Fitting an antibody to ATP synthase subunit F

The surface this antibody covers is made of two helical stretches and their neighboring loops, where leucine and isoleucine side chains lie among charged and polar ones. It belongs to A-type ATP synthase subunit F from Methanococcoides burtonii. All the structures and effects described here are computed predictions, plausible but not checked by experiment.

The target sequence: MELAVVGSSEFVTGFRLAGIKKIYEAKSDELESVVTKVLKDSDVGIFVIHEDDFNKLPEILRDTLSESVDPTVVTLGGTGESSNLREKIKQSVGVDLWK

The starting antibody Fv: VH: EVQLVESGGGLVQPGGSLRLSCAASGFTFSKHRMNWVRQAPGKGLEWVGEIRRKANGYTTHYAESVKGRFTISRDDSKNSLYLQMNSLKTEDTAVYYCARLVTVNTRTVPLQIYLDPWGQGTTVTVSS VL: DIVMTQTPLSLSVTPGQPASISCKSSQSLSPFQQLLARNWVLQKPGQSPQRLIYEASNRLSGVPDRFSGSGSGTDFTLKISRVEAEDVGVYYCMQLGYPPTFGQGTKLEIK

This is the structural model for those sequences.
């Protein structure tokens, strides 16, 4: 079970520095395609996306993500430093994925 | 056993109103988006509208042909879906089906989105 | 709105022979929209519509393994490897994007 992150260069950089392997940098016109690809990846258990990008998705895809159990979809706002990313994800998911 | 049973169809005059019901059993009704689909005599299938879950504010969407005249609602405590039809026209004559939207995405089952089950239908006839 | 165009509109098939039904969308579809368009419904005579399997490896329904669905881009195909008498009815493709739309239907009959 792995964690995947989709978003802008600015959003994903902290996750990349924290050692996350499945990083998907995507522009607004690529979001739907990239999100669909991540949903089809059976190795992904946690899917992280910025709330602004989430809100750009078609409504039916947003509903699908909101209903998803595997992967668990986490929407995050703002930017985070590398030192805080693990804690922010732990708070969102309720478990420490790095342990 | 998963089932949907429609009721409330009948004969009405143009301009009249009718309320259809769809009783659900065998699944957790509140966890699913629900749809109405109709079929005019001798014709194909036409989507009428949908209603989302409580988590999505019970938002609704309608086909352009019925927007403003039809209202979809649900009562999760009664496992029931409703279609209120106002200002009925002869072109609304059809068999009306309810259908459950299902989303499946697990480690062993790839992402799928579909309508299952469909009810048996209830007939609405709009005629003067 | 996405228009789904089915061909043929009518099929007459000898039992045991294969059948193929094609469905084309009126516009290019994103990968997610293609998932929403991989949907087939059978309406047997006098019955309500029922879902057909959209992928050969999917075991979510009681649909016989002689039915298979494929397609990508704008083109979607339902194949029946060996038609049986119980397969008669009208087949609809559909896409579940907003708004959902159906093909015109393909009536399958036994010769």
């Amino acid at each position: 079970m792995e964690l995947a992150v989709v978003g802008s260069s600015e959003f994903v950089t902290g996750f990349r520095l924290a050692g996350i392997k499945k990083i998907y940098e995507a522009k607004s016109d690529e979001l739907e395609s990239v999100v669909t690809k991540v949903l089809k990846d059976s190795d992904v258990g946690i899917f992280v996306i910025h709330e602004d990008d989430f809100n750009k998705l078609p409504e039916i895809l947003r509903d699908t993500l909101s209903e998803s159990v595997d992967p668990t979809v986490v929407t995050l706002g703002g930017t985070g430093e590398s030192s805080n990313l693990r804690e922010k994800i732990k708070q969102s998911v309720g478990v420490d994925l790095w342990k | 056993e998963v089932q949907l049973v429609e009721s409330g169809g009948g004969l009405v005059q143009p301009g009249g109103s009718l309320r259809l019901s769809c009783a659900a059993s065998g699944f957790t009704f509140s966890k699913h988006r629900m749809n109405w689909v109709r079929q005019a005599p001798g014709k194909g299938l036409e989507w009428v509208g949908e209603i989302r879950r409580k988590a999505n504010g019970y938002t609704t969407h309608y086909a352009e042909s019925v927007k403003g005249r039809f209202t979809i609602s649900r009562d999760d405590s009664k496992n029931s879906l409703y279609l209120q039809m106002n200002s009925l026209k002869t072109e609304d004559t059809a068999v009306y089906y309810c259908a459950r939207l299902v989303t499946v995405n697990t480690r062993t089952v790839p992402l799928q989105i579909y309508l299952d089950p469909w009810g048996q239908g209830t007939t609405v006839t709009v005629s003067s | 709105d996405i228009v789904m165009t089915q061909t043929p509109l009518s099929l007459s098939v000898t039992p045991g022979q294969p059948a193929s039904i094609s469905c084309k969308s009126s516009q290019s579809l994103s990968p997610f929209q293609q998932l929403l368009a991989r949907n087939w419904v059978l309406q047997k005579p006098g019955q309500s519509p029922q879902r057909l399997i959209y992928e050969a490896s999917n075991r979510l329904s009681g649909v016989p393994d002689r039915f298979s669905g494929s397609g990508s881009g704008t083109d979607f195909t339902l194949k029946i490897s060996r038609v049986e008498a119980e397969d008669v009815g009208v087949y609809y493709c559909m896409q579940l994007g907003y708004p959902p739309t159906f093909g015109q239907g393909t009536k399958l009959e036994i010769k």

Antibody residues carry H: for the heavy chain or L: for the light chain, and target residues have no prefix. Numbering runs sequentially along each chain. Each variant is built from the best design so far and compared with it.

The first variant is H:Asn105→Gly/H:Thr106→His, in the CDR-H3 loop. The starting antibody has no reliable placement on the target, so the old residues have no contacts to report. The pair is predicted to weaken binding. The placement stays uncertain, and neither mutation can be singled out.

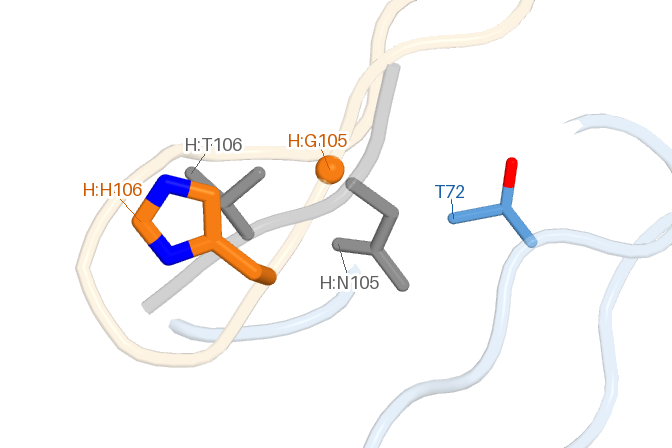
H:Asn105→Gly/H:Thr106→His near Thr72, with the old binder laid onto the new pose, old side chains in gray, new ones in orange and target residues in blue. Here and below, any dashes link polar atoms that lie close in one sampled model; some don't hold up in repeat predictions, and the text doesn't count them.

H:Arg52→Ser/L:Phe32→Thr shortens two large side chains, in CDR-H2 and CDR-L1, whose partners are likewise unknown. Predicted binding hardly changes, and the antibody still has no settled position.

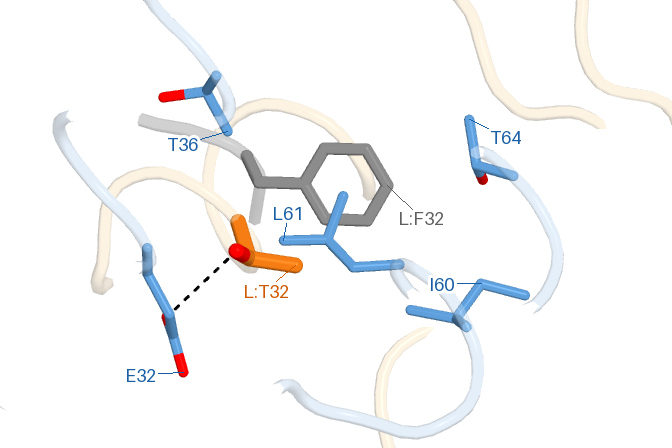
L:Phe32→Thr with Glu32, Thr36, Ile60, Leu61 and Thr64.

L:Pro31→Gln trades a rigid CDR-L1 residue for a flexible, neutral amide. It is predicted to be harmless, but brings no gain and no trustworthy pose.

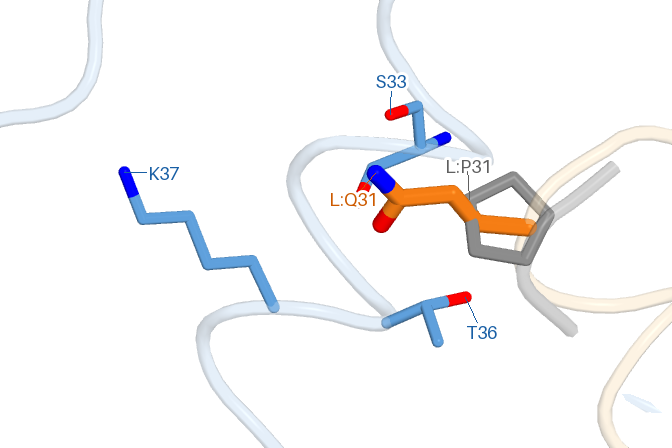
L:Pro31→Gln with Ser33, Thr36 and Lys37.

H:Arg107→Lys exchanges one positive side chain for another in CDR-H3. Binding is predicted to stay about the same, with the contacts still unresolved.

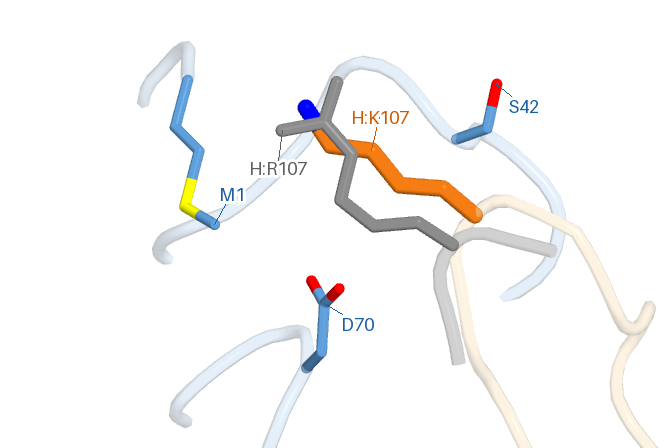
H:Arg107→Lys with Met1, Ser42 and Asp70.

H:Asn105→Phe/L:Gln33→Asn adds an aromatic ring to CDR-H3 and shortens an amide in CDR-L1. Together they are predicted to impair binding. No dependable structure explains why, and the start remains the best design so far.

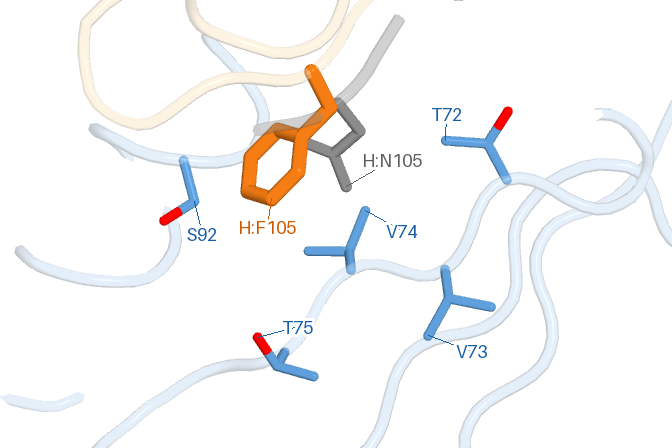
H:Asn105→Phe near Thr72, Val73, Val74, Thr75 and Ser92, with the old binder laid onto the new pose.

H:Arg33→Tyr/H:Leu111→Phe puts aromatic rings into CDR-H1 and CDR-H3, again replacing residues with no assignable contacts. This variant is predicted to improve binding, and both mutations are carried forward. The antibody now has a defined position: H:Tyr33 rests against Ile60 and hydrogen-bonds to Asp63, while H:Phe111 lies against Lys40, Leu61 and Thr64. The rings probably anchor it by covering the hydrophobic Ile60 and Leu61, though their separate shares are unknown.

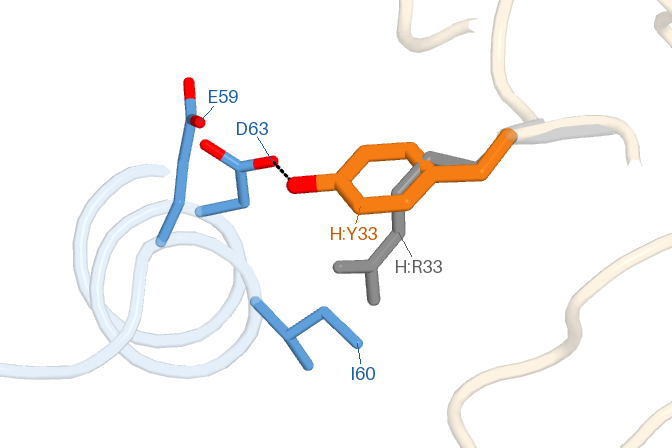
H:Arg33→Tyr with Glu59, Ile60 and Asp63, with the old binder laid onto the new pose.

L:Pro31→Glu replaces a proline that now sits against Ser33. The mutation is predicted to strengthen binding and is kept. The glutamate makes a backbone hydrogen bond to Ser33, contacts Ser33 and Thr36, and forms a salt bridge with Lys40. CDR-H3 adjusts too, with H:Phe111 reaching Thr36 and Leu39 and H:Arg107 losing two hydrogen bonds to the target backbone. Charge pairing is a likely reason for the gain. Glutamine offered no such charge, but it was tried before the antibody had a settled pose, so the comparison is loose.

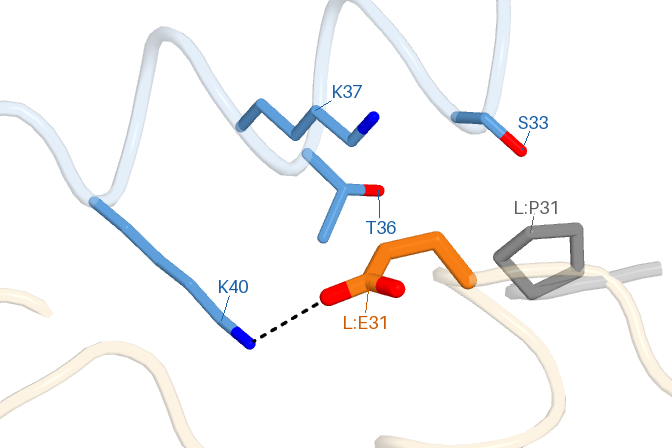
L:Pro31→Glu with Ser33, Thr36, Lys37 and Lys40.

L:Phe32→Thr, this time alone, replaces a ring that touches Glu32, Pro58, Ile60 and Leu61. It is predicted to weaken binding sharply, and the antibody can no longer be placed reliably. Threonine is probably too small and polar to span the two helices as the ring does. The same mutation may have mattered little in the earlier pair because there was no established interface to lose.

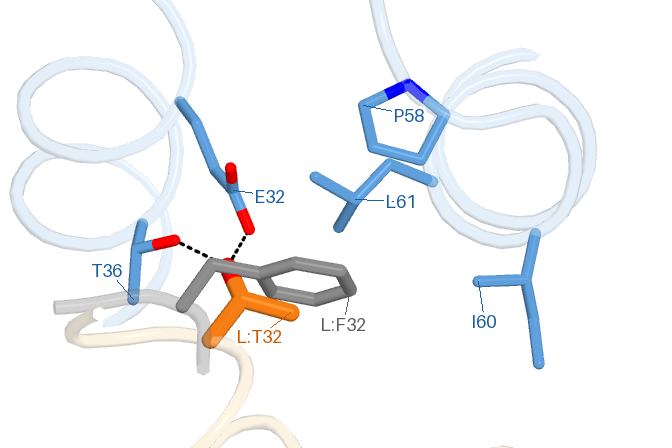
L:Phe32→Thr with Glu32, Thr36, Pro58, Ile60 and Leu61.

In CDR-H2, H:Arg53→Asp changes a residue that forms salt bridges with Asp63 and Glu67. The change is predicted to be very harmful, and the pose again becomes uncertain. A negative side chain facing two carboxylates likely turns attraction into repulsion.

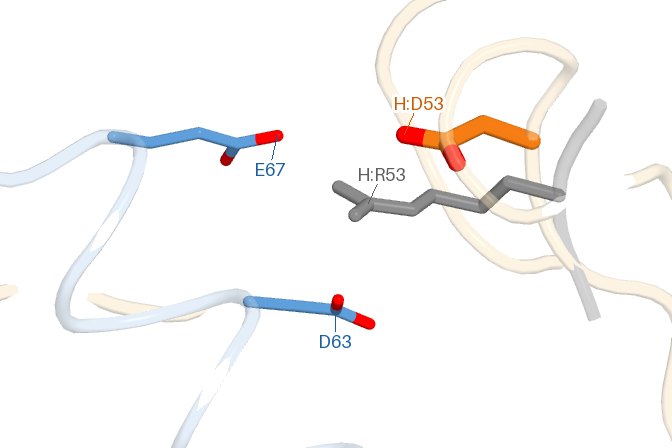
H:Arg53→Asp with Asp63 and Glu67.

In CDR-L1, L:Ser30→Asn changes a residue that hydrogen-bonds to Glu32. Binding is predicted to improve greatly, making this the best design so far. Asparagine keeps the hydrogen bond and also fits against Glu32 and Ser33, while the neighboring L:Glu31 gains contact with Lys37. The larger side chain seems to close up this edge of the interface without giving up its polar partner.

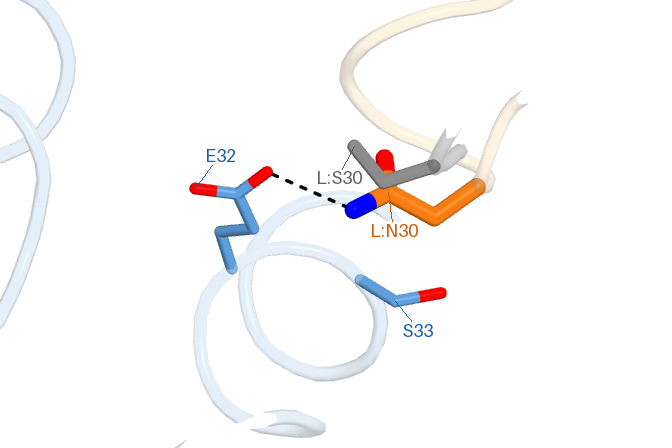
L:Ser30→Asn with Glu32 and Ser33.

H:Ile113→Phe enlarges a CDR-H3 residue that only grazes Ile60. It is predicted to impair binding severely. The ring does settle on Ile60, but H:Asn105 trades its hydrogen bond to the Leu39 backbone for one to Ser68, H:Phe111 leaves Thr36, and L:Asn30 loses its packing against Glu32. The extra bulk may push its neighbors out of a better fit.

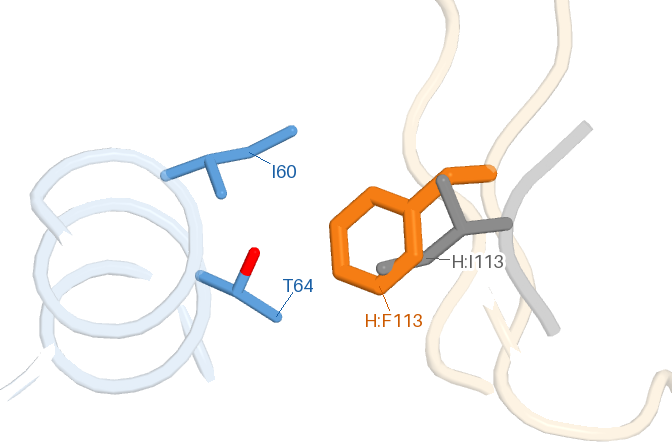
H:Ile113→Phe with Ile60 and Thr64.

L:Gln33→Phe alters a CDR-L1 residue that brushes Glu32. This mutation is predicted to be harmful. The ring makes no more contact than glutamine did. Although some contacts appear elsewhere, L:Asn30 stops packing against Glu32 and Ser33, and L:Phe32 loses Ile60, which suggests that the loop sits less well.

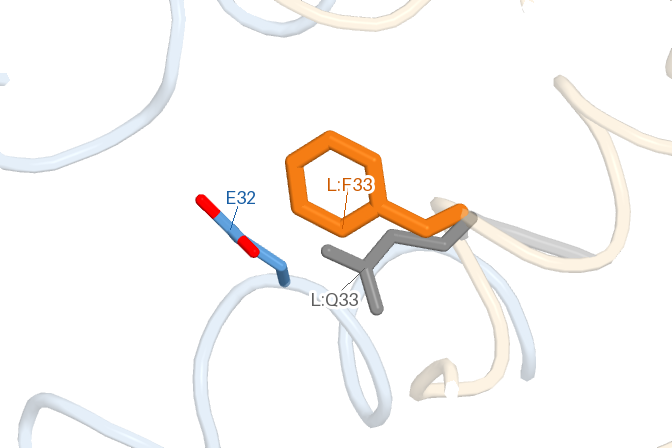
L:Gln33→Phe with Glu32.

H:Arg107→Pro/H:Gln112→Arg changes two CDR-H3 residues, the first salt-bridged to Asp70 and the second without a steady target partner. The pair is predicted to weaken binding. Proline scarcely reaches Asp70, the new arginine finds no lasting contact, and the L:Asn30 contact with Ser33 and the L:Phe32 contact with Ile60 are lost. The missing salt bridge or a stiffer loop could be responsible, but the two mutations cannot be separated.

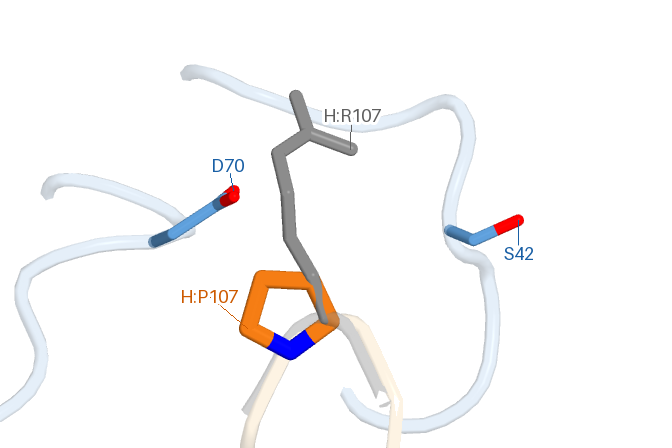
H:Arg107→Pro with Ser42 and Asp70.

H:Asn56→Ser shortens a CDR-H2 residue that lies against Glu59 and hydrogen-bonds to Glu59 and Asp63. It is predicted to be harmless, with no gain, and is not kept. Serine loses both bonds and only skims Glu59, while H:Arg52 gains packing there. Those bonds may be worth little more than the ones water would make in their place.

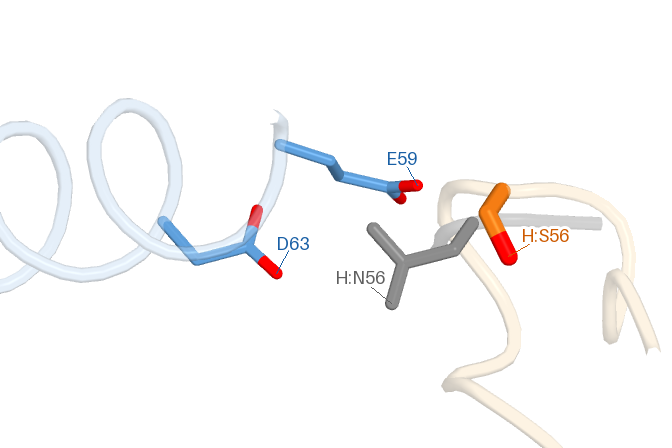
H:Asn56→Ser with Glu59 and Asp63.

H:Asn105→Phe, now alone, replaces the amide that hydrogen-bonds to the Leu39 backbone. Binding is predicted to be essentially unchanged, so asparagine stays. The ring contacts Leu39, Thr64 and Pro71, but the hydrogen bond goes, H:Thr103 leaves Thr64 and H:Phe111 leaves Thr36. Gains and losses appear to cancel. The earlier setbacks involving this position each included a second mutation and lacked a settled pose.

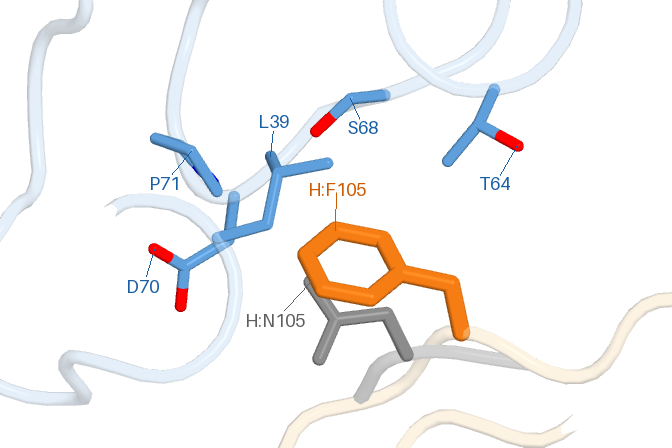
H:Asn105→Phe with Leu39, Thr64, Ser68, Asp70 and Pro71.

The best design overall carries H:Arg33→Tyr/H:Leu111→Phe/L:Ser30→Asn/L:Pro31→Glu. It has a confidently modelled interface and is predicted to bind far better than the start.

Its sequence: VH: EVQLVESGGGLVQPGGSLRLSCAASGFTFSKHYMNWVRQAPGKGLEWVGEIRRKANGYTTHYAESVKGRFTISRDDSKNSLYLQMNSLKTEDTAVYYCARLVTVNTRTVPFQIYLDPWGQGTTVTVSS VL: DIVMTQTPLSLSVTPGQPASISCKSSQSLNEFQQLLARNWVLQKPGQSPQRLIYEASNRLSGVPDRFSGSGSGTDFTLKISRVEAEDVGVYYCMQLGYPPTFGQGTKLEIK

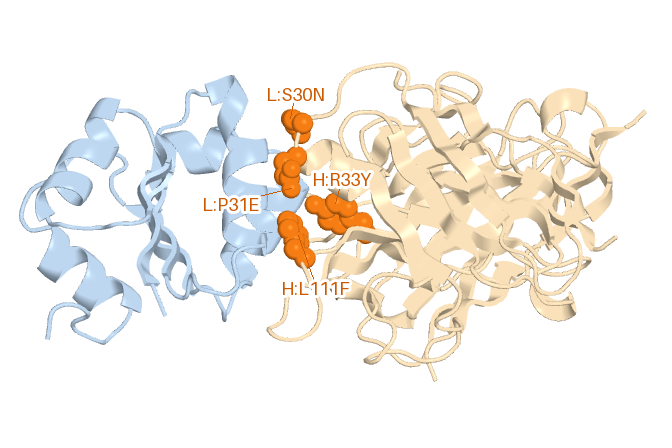
The whole final complex, with the target in pale blue, the antibody in pale orange and the side chains that differ from the start as orange spheres.

Against this target, the predictions favor an aromatic center. L:Phe32, H:Tyr33 and H:Phe111 together cover Ile60, Leu61 and their neighbors, with the most direct evidence for L:Phe32. Around that center they favor complementary charges, chiefly H:Arg53 facing Asp63 and Glu67, and L:Glu31 facing Lys40. The salt bridges from H:Arg107 to Asp70 and from H:Arg52 to Glu59 fit the pattern, though their worth is less certain. Beside Glu32 and Ser33, the preference is for a side chain that both packs and hydrogen-bonds, as L:Asn30 does.

H:Asn56 and H:Asn105 each appear to tolerate a substitution. The predictions argue against shrinking L:Phe32, placing a negative charge opposite Asp63 and Glu67, or putting bulky rings at H:Ile113 and L:Gln33, where they seem to cost neighboring residues their contacts.